# Designing a minibinder against an Asgard shikimate kinase

The starting design was a 91-residue minibinder that met its target, a shikimate kinase from the Asgard group, with three helices. Every structure and binding outcome here came from computer prediction, and none was measured in the laboratory.

Target sequence (possibly a single domain of the protein): MKFLMIFGPAAVGKMAVGFELAQMTGFKVFHNHMTIEPLIRIFPHGSPHFKRLDKEFRFRIFEEAAISDLKGLIFTMVWALGIKADEDYVTEIVNIFSAQDIETNFVELEADQKIRLERNKTRLRLEEKPSKRDLEWSEDSVKKMDRDYRLNSSPTQPFEYSPNYIKINNTYLSASETAKLIKKHFNI

Starting design: MSASEFKGMSLSELLAAFARRLQEAKAVANSDLSPEEKRQRLLELYEQLQRILSLAFGFDDDGPNVSDADQQELYRFWDEFDDFEFLYIKR

Co-folded model of the target and the binder:
């Protein structure tokens, strides 16, 4: 089986790309949210019991996937580069798969902040009452996250965590076009 | 407010409920509440956002029927949920 980690800043389309790639490959998308639902029925969100079990369930899923006959697994995250806690978390996940001789495939997505802000401003046709509420939160969050954290590599601070890696600027690419580049790069 | 509040909502109603929680989180974060009170309120909002998305993405049988075209529009909210977590829960 193969494991992919898709990371990048706010509004870069990580889940849309992950879903398109899953449809093309038969891989499964795994998201933190999938483990929360059974736990919140028993434990308060933020209790020590919830926090421990949420992480344990997530990591047990990674362990079972690594020994399974799944074609592949796709995981998405916001990765604050240069922050030890984020790198340690990524390393814990990588070690689960490498213990089974599975190499992690890293996908960095980037796009111009202006375009990411414009993506968040697009009214969804499903929203019957357009409002400014989501636009204000989205604008503030995109700008704050970019300002306060390093969410993409750069020429002066390149991604050096793994050579098994692709960086894609998707400013002018659809999620499907981005997923095709990923599929071709890793031959999956 | 409990997870049952969202049961039976249309997709449009779920998305409106999601947006209201994002605005409330901004208000809480910018308020004069103590750090502990902000944390508690933000955790409650986070749980509500998660429940809304579970219904919208069909992880919960009580959710509305959602077409493939409509699902493509929902992935932005999944990413926004991760941004919420990054900003208010993990930090």
């Amino acid at each position: 089986m193969k494991f992919l980690m898709i990371f990048g800043p706010a509004a870069v389309g990580k889940m849309a790309v992950g879903f398109e790639l899953a449809q093309m490959t038969g891989f499964k998308v795994f998201h933190n949210h999938m483990t929360i639902e059974p736990l919140i029925r028993i434990f308060p969100h933020g209790s020590p019991h919830f926090k421990r079990l949420d992480k344990e369930f997530r990591f047990r899923i990674f362990e079972e996937a690594a020994i399974s006959d799944l074609k592949g697994l796709i995981f998405t995250m916001v990765w604050a580069l240069g922050i030890k806690a984020d790198e340690d978390y990524v390393t814990e996940i990588v070690n689960i798969f490498s213990a089974q001789d599975i190499e992690t495939n890293f996908v960095e997505l980037e796009a111009d902040q202006k375009i990411r802000l414009e993506r968040n401003k697009t009214r969804l046709r499903l929203e019957e009452k357009p409002s400014k509420r989501d636009l204000e939160w989205s604008e503030d969050s995109v700008k704050k996250m970019d300002r306060d954290y390093r969410l993409n590599s750069s020429p002066t601070q390149p991604f050096e965590y793994s050579p098994n890696y692709i960086k894609i600027n998707n400013t002018y690419l659809s999620a499907s076009e981005t997923a095709k580049l990923i599929k071709k790069h890793f031959n999956i | 407010m409990s997870a049952s509040e969202f049961k039976g909502m249309s997709l449009s109603e779920l998305l409106a409920a999601f947006a209201r929680r994002l605005q409330e989180a901004k208000a809480v974060a910018n308020s004069d509440l103590s750090p502990e009170e902000k944390r508690q309120r933000l955790l409650e909002l986070y749980e509500q956002l998660q429940r809304i998305l579970s219904l919208a993405f069909g992880f919960d049988d009580d959710g509305p029927n959602v077409s493939d075209a409509d699902q493509q529009e929902l992935y932005r909210f999944w990413d926004e949920f991760d941004d919420f977590e990054f900003l208010y829960i993990k930090r």

The binder's first helix lay along the target's stretch from Leu126 to Asp140, and its second faced target His33, Ile36, Ile40 and His45. On the third, binder Trp78 touched target Met15, His31 and His33, while Asp79 hydrogen-bonded to the backbone of target Lys14 and Met15. Further along, binder Phe86 rested against target Val78, Ala80, Met145 and Tyr149.

Each trial mutated the best binder so far, called the working design, and was compared with it.

## Trial 1

Ser12Asn + Arg20His + Arg39His + Asp70Gln was predicted to leave binding about the same, and the mutations were not kept. Binder position 70 lost its salt bridge to target Arg125 and its contact with Leu126, while position 12 exchanged target Glu128 for a faint touch on Leu126. His39 removed a positive charge from beside target Lys51, and position 20 had no stable contact either way. These interactions may have mattered little, or their effects may have cancelled.

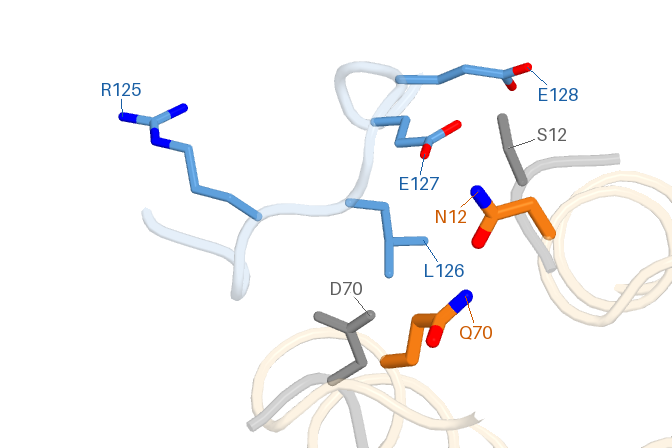
Ser12Asn and Asp70Gln near target Arg125, Leu126 and Glu128, with old side chains in gray, new ones in orange and target residues in blue. Throughout, dashed lines are the polar contacts of just the one model drawn; the description keeps to bonds found in a majority of the models.

## Trial 2

Gln23Asp + Glu47Phe + Trp78Tyr + Asp83Leu was predicted to weaken binding greatly and was discarded. The variant could not be placed reliably on the target. Previously, binder Gln23 had hydrogen-bonded to the backbone of target Arg133, Glu47 had touched target Ile40, Trp78 had bonded to target His31, and Asp83 had lain against target Ala10 and Met145. With all three helices altered, no single mutation could be blamed.

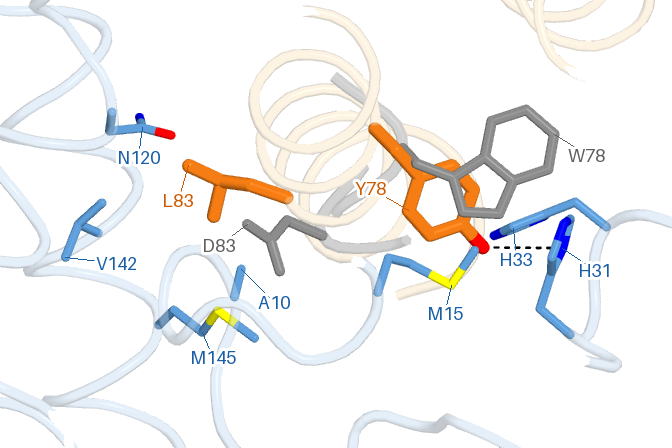
Asp83Leu and Trp78Tyr with target Ala10, Met15, His31, His33 and Met145.

## Trial 3

Tyr46Asn + Gln50Thr + Asp60Asn + Asp83Leu came out far behind in the prediction and was dropped. Binder Asn46 replaced ring packing on target His45 with a hydrogen bond. Thr50 lost the glutamine's bond to target His33 but reached Glu37 and Ile40, and Asn60 gave up a salt bridge to target Arg41. Leu83 added contacts with target Ser141 and Val142. However, the binder shifted, and its first helix lost contacts with target Arg133 and Trp137, which may have outweighed the local gains.

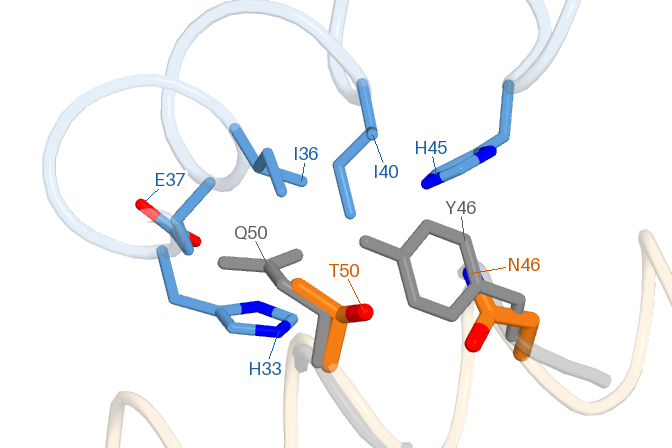
Gln50Thr and Tyr46Asn beside target His33, Ile36, Glu37, Ile40 and His45.

## Trial 4

Phe57Tyr was predicted to be harmful and was not kept. The phenylalanine, on the binder's second helix, had made no lasting contact, whereas the tyrosine leaned on target Phe19. The binder moved, separating its Gln23 from target Arg133 and breaking the salt bridge from its Lys26 to target Glu136. In this setting, the new aromatic contact apparently did not make up for the rearrangement.

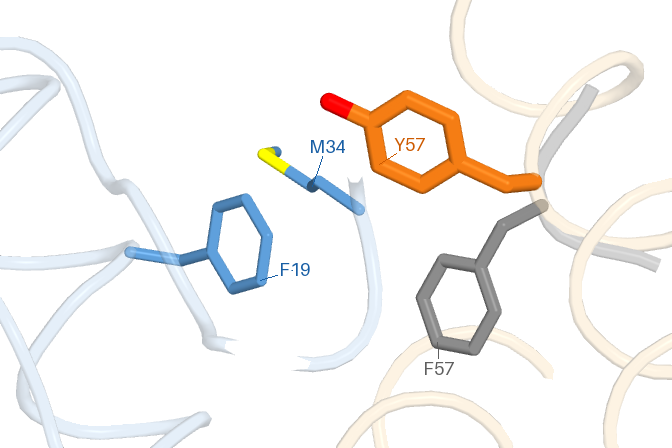
Phe57Tyr near target Phe19 and Met34.

## Trial 5

Phe86Val was expected to give a much weaker binder, so the working design stood. The ring on the binder's third helix had spanned target Val78, Ala80, Met145 and Tyr149. The small valine reached only Val78, and the binder settled in a different position. This largely hydrophobic patch seemed to need more than valine could supply.

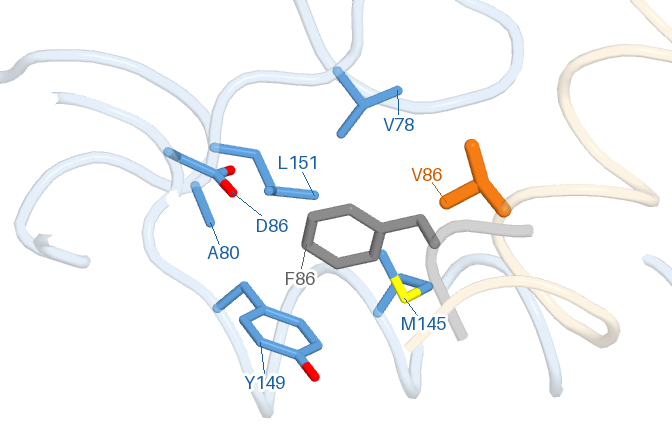
Phe86Val among target Val78, Ala80, Met145 and Tyr149.

## Trial 6

Phe86Ile was predicted to weaken binding severely and was rejected. No dependable bound arrangement emerged. Isoleucine is larger than valine and strongly hydrophobic, but it branches close to the backbone and lacks a flat face. It probably could not cover the target patch from Val78 to Tyr149 as the ring had.

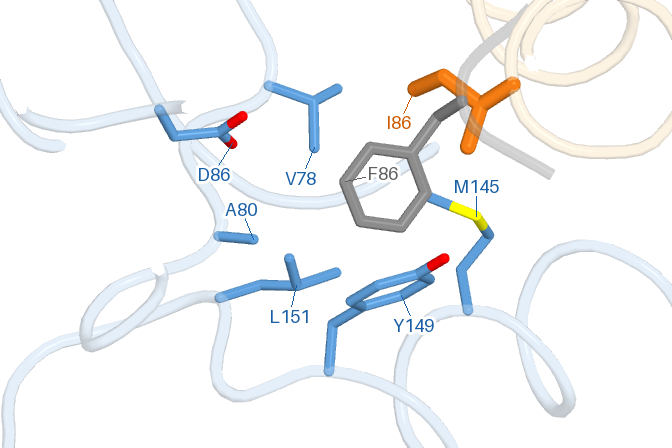
Phe86Ile with target Val78, Ala80, Met145 and Tyr149.

## Trial 7

Ser12Asp + Arg76Ile + Trp78Met + Arg91Gln was predicted to be harmless but no real improvement, and was not carried forward. Binder Met78 kept target Met15 and His31 and traded His33 for Phe19. Ile76 touched target Arg123 instead of hydrogen-bonding to the backbone of Thr122, and Asp12 lost touch with target Glu128. Gln91 bonded to target Tyr149 but gave up the salt bridge to target Asp86, which binder Lys90 took over. Gains and losses may have balanced.

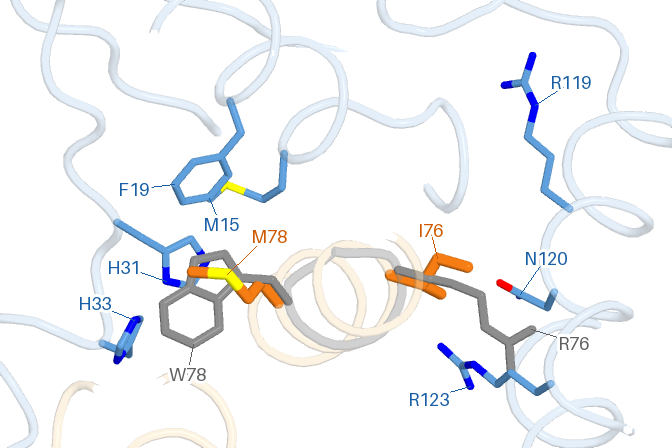
Trp78Met and Arg76Ile near target Met15, Phe19, His31, His33 and Arg123.

## Trial 8

Tyr46Leu came out behind in the prediction, and the tyrosine stayed. Leucine still touched target His45 from the binder's second helix, but the binder shifted, losing the contacts of its Leu22 with target Trp137 and its Gln23 with target Arg133. A flat ring may have sat better against the histidine, although the local contacts alone did not explain the result.

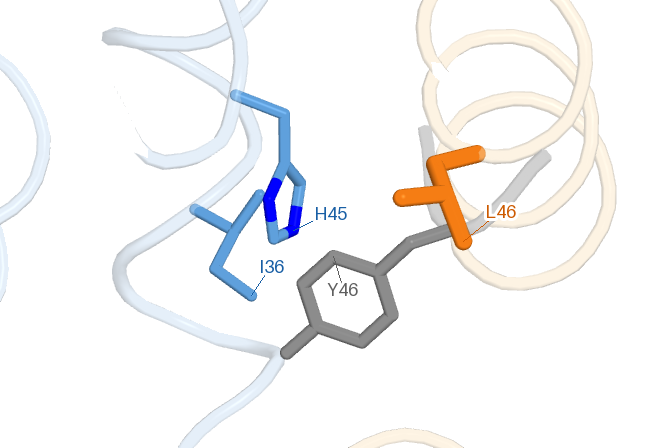
Tyr46Leu beside target Ile36 and His45.

## Trial 9

Tyr46Gln + Arg51Lys + Asp79Glu + Leu87Glu was predicted to be very harmful and was set aside. The complex was too uncertain to show new contacts. The mutations removed the ring next to target His45 and altered the binder's salt-bridge partner for target Glu37. They also lengthened the acid that had bonded to the backbone of target Lys14 and Met15, and put a charge where leucine had touched target Met145. Any of these could have contributed.

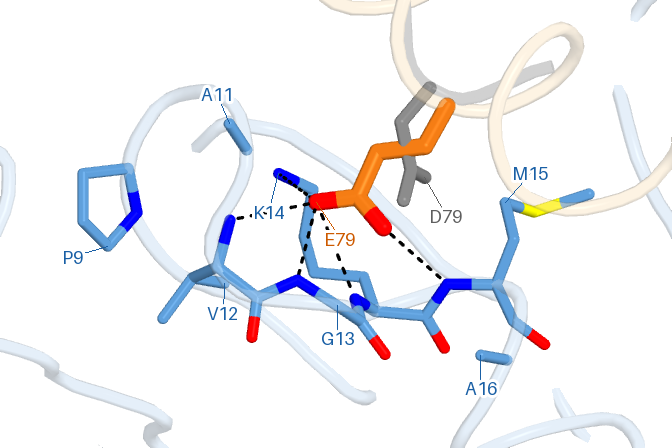
Asp79Glu beside target Gly13, Lys14, Met15 and Ala16.

## Trial 10

Lys26Leu + Gln50Thr + Phe57Tyr + Glu80Gln was predicted to strengthen binding, and the variant became the working design. Binder Leu26 gave up salt bridges to target Glu136 and Asp140, and instead nestled against those residues, Leu135 and Trp137. Gln80 stayed on target Trp137 but exchanged a hydrogen bond to Ser138 for bonds to the side chain and backbone of Asn120, which suited an amide able to both donate and accept.

Binder Thr50 bonded to target His33 through its backbone and extended its packing to Glu37 and Ile40, while Tyr57 only grazed target Met34. Closer packing and the Asn120 bonds plausibly helped, but no mutation could be credited individually. Phe57Tyr had been unfavorable alone, and Gln50Thr had been part of a losing combination.

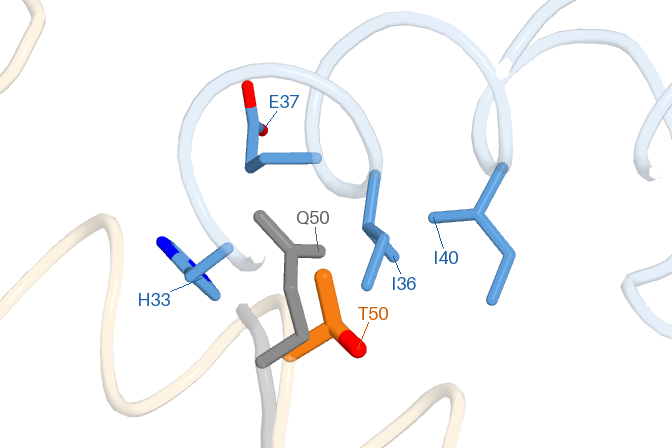
Gln50Thr against target His33, Ile36, Glu37 and Ile40.

## Trial 11

Ala3Tyr made no appreciable difference to predicted binding and was not adopted. The alanine, in the binder's opening loop, had no regular partner, while the tyrosine reached target Arg41. Aromatic rings can pack well against arginine, but this contact was probably too peripheral to matter.

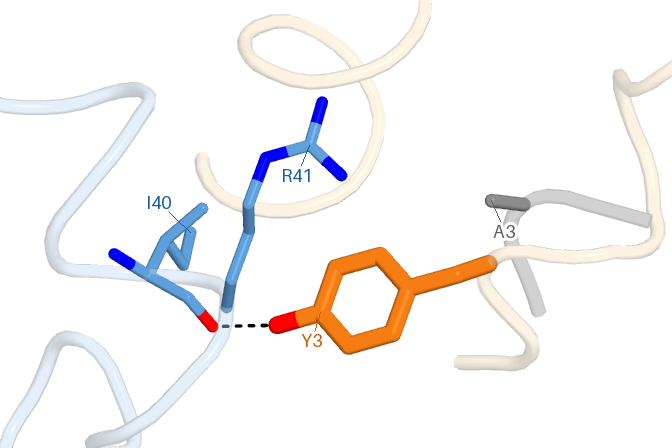
Ala3Tyr near target Ile40 and Arg41.

## Trial 12

Arg51Trp came out level in the prediction, so the arginine remained. On the binder's second helix, it had placed a positive charge close to target Arg41. Tryptophan removed that pairing and lay against target Ile40 and Arg41. The chemistry looked more favorable, so the contacts did not account for the lack of gain.

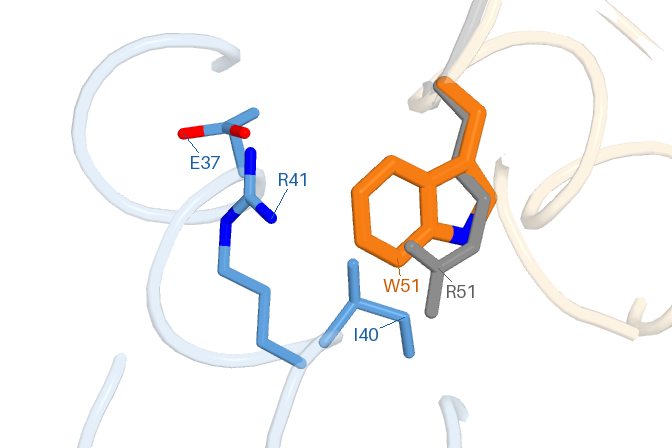
Arg51Trp with target Glu37, Ile40 and Arg41.

## Trial 13

Phe77Glu + Phe81Met + Glu85Lys + Arg91Gln was expected to make a far weaker binder and was not kept. No trustworthy binding position was found. Binder Phe77 had rested on target Thr122 and Phe81 on target His33 and Ile36, while Glu85 had only brushed target Asn32 and Ile36. Binder Arg91 had paired with target Asp86, but Arg91Gln had been tolerated in trial 7. Suspicion therefore fell more on the lost rings or the charge reversal.

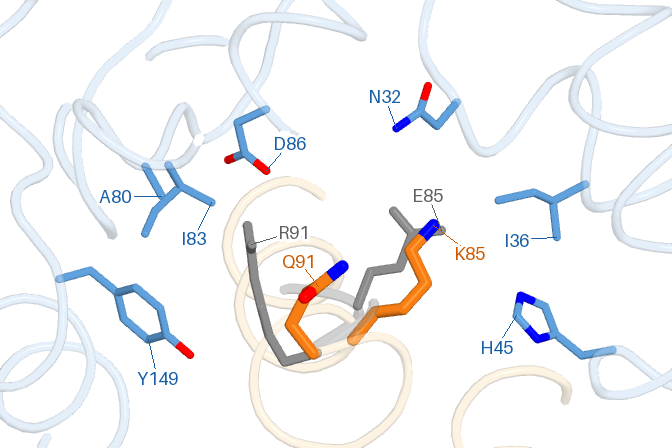
Arg91Gln and Glu85Lys, laid onto the working design's pose, near target Asn32, Ile36, Asp86 and Tyr149.

## Trial 14

Leu26Arg + Arg51Ile + Glu73Asn + Asp83Glu was predicted to weaken binding and was discarded. Binder Arg26 retained only target Trp137 of the leucine's partners. Ile51 hardly reached target Arg41, and Asn73 lost target Arg123 and Leu124. Glu83 gained a hydrogen bond to target Ser141 but left Trp137, and binder Asp79 lost its bond to the backbone of target Lys14. Thinner packing around Trp137 was one possible cause among several.

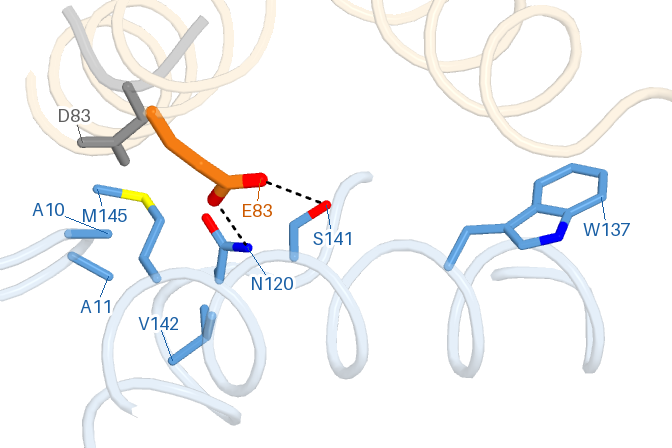
Asp83Glu among target Ala10, Trp137, Ser141 and Met145.

## Trial 15

Phe59Leu + Arg76Tyr + Glu85Pro + Leu87Met fell far behind in the prediction and was dropped. The variant had no convincing placement on the target. Binder Phe59 had touched target His33 and Met34, Arg76 had lain on target Asn120, and Leu87 had met target Ser141, Lys144 and Met145. Proline at 85 may have distorted the binder's third helix right beside Phe86, though it was not tested alone.

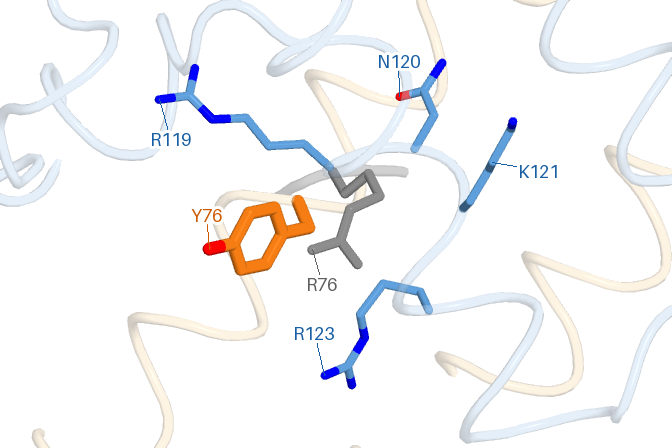
Arg76Tyr near target Arg119, Asn120, Lys121 and Arg123.

## Trial 16

Phe86Met was predicted to be highly harmful, and the phenylalanine stayed. The binder's ring had been touching target Val78, Ala80, Met145, Tyr149 and Leu151, and with methionine the complex could not be modelled with confidence. Since this long, flexible side chain fared poorly, as the branched ones had, the patch probably required the breadth and rigidity of a ring.

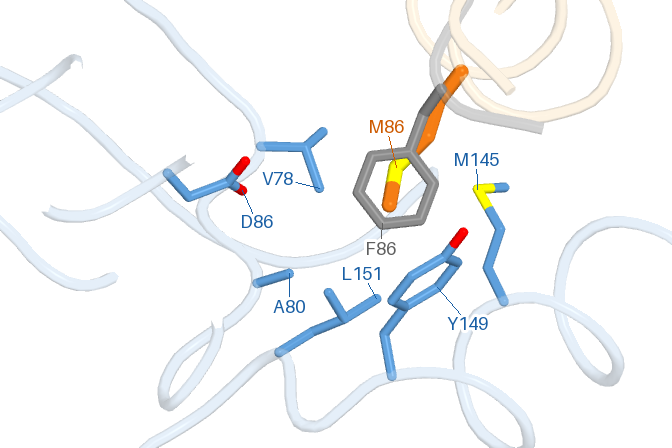
Phe86Met among target Val78, Ala80, Met145, Tyr149 and Leu151.

## Trial 17

Trp78Met was predicted to be helpful and entered the working design. Binder Met78 preserved the contacts with target Met15 and His31 and reached Phe19 in place of His33. Elsewhere, binder Tyr57 settled onto target Met34, and Arg76 gained a hydrogen bond to the backbone of target Asn120. A slimmer, flexible side chain may have allowed a closer fit. In trial 7, the accompanying mutations or the different background could have masked this benefit.

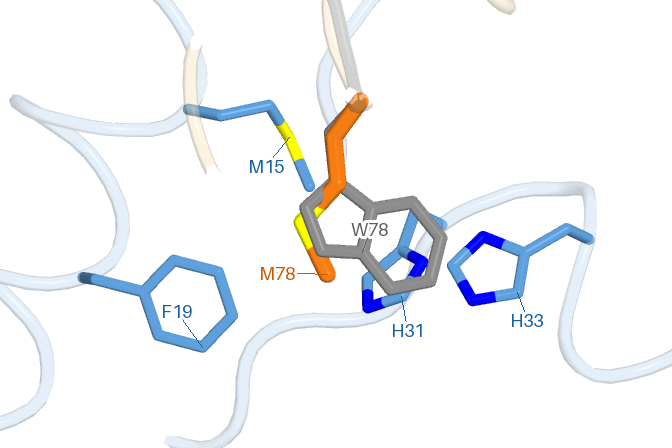
Trp78Met with target Met15, Phe19, His31 and His33.

## The final design and what the target wants

The best design carried Lys26Leu + Gln50Thr + Phe57Tyr + Trp78Met + Glu80Gln. It was expected to be a much stronger binder than the starting design, and its interface was modelled with confidence.

Final design: MSASEFKGMSLSELLAAFARRLQEALAVANSDLSPEEKRQRLLELYEQLTRILSLAYGFDDDGPNVSDADQQELYRFMDQFDDFEFLYIKR

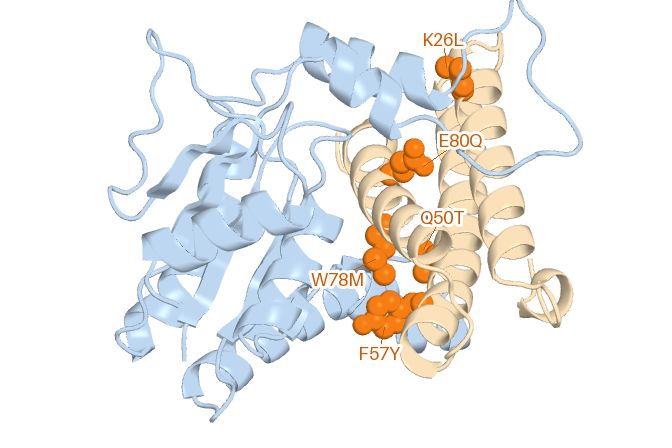
The final complex, with the target in pale blue, the binder in pale orange and side chains that differ from the start as orange spheres.

The predictions most clearly favored phenylalanine at binder position 86, against target Val78, Ala80, Met145 and Tyr149. They preferred flexible methionine to tryptophan at 78, beside target Met15, Phe19 and His31, and tyrosine to leucine at 46, against target His45.

Support for other positions came only from combined mutations or retained contacts. It pointed to leucine at binder position 26 against target Trp137, a compact threonine at 50 by target Ile36 and Ile40, and an amide at 80 for target Asn120. The best design also kept Asp79 at the backbone of target Lys14 and Met15, Phe81 on target His33 and Ile36, and Asp83 and Leu87 beside target Met145.

The predictions argued against valine, isoleucine or methionine at binder position 86 and, less directly, against proline within the third helix. Extra aromatic contacts with target Arg41 earned nothing, and new contacts that came with a shift of the whole binder were accompanied by weaker predicted binding.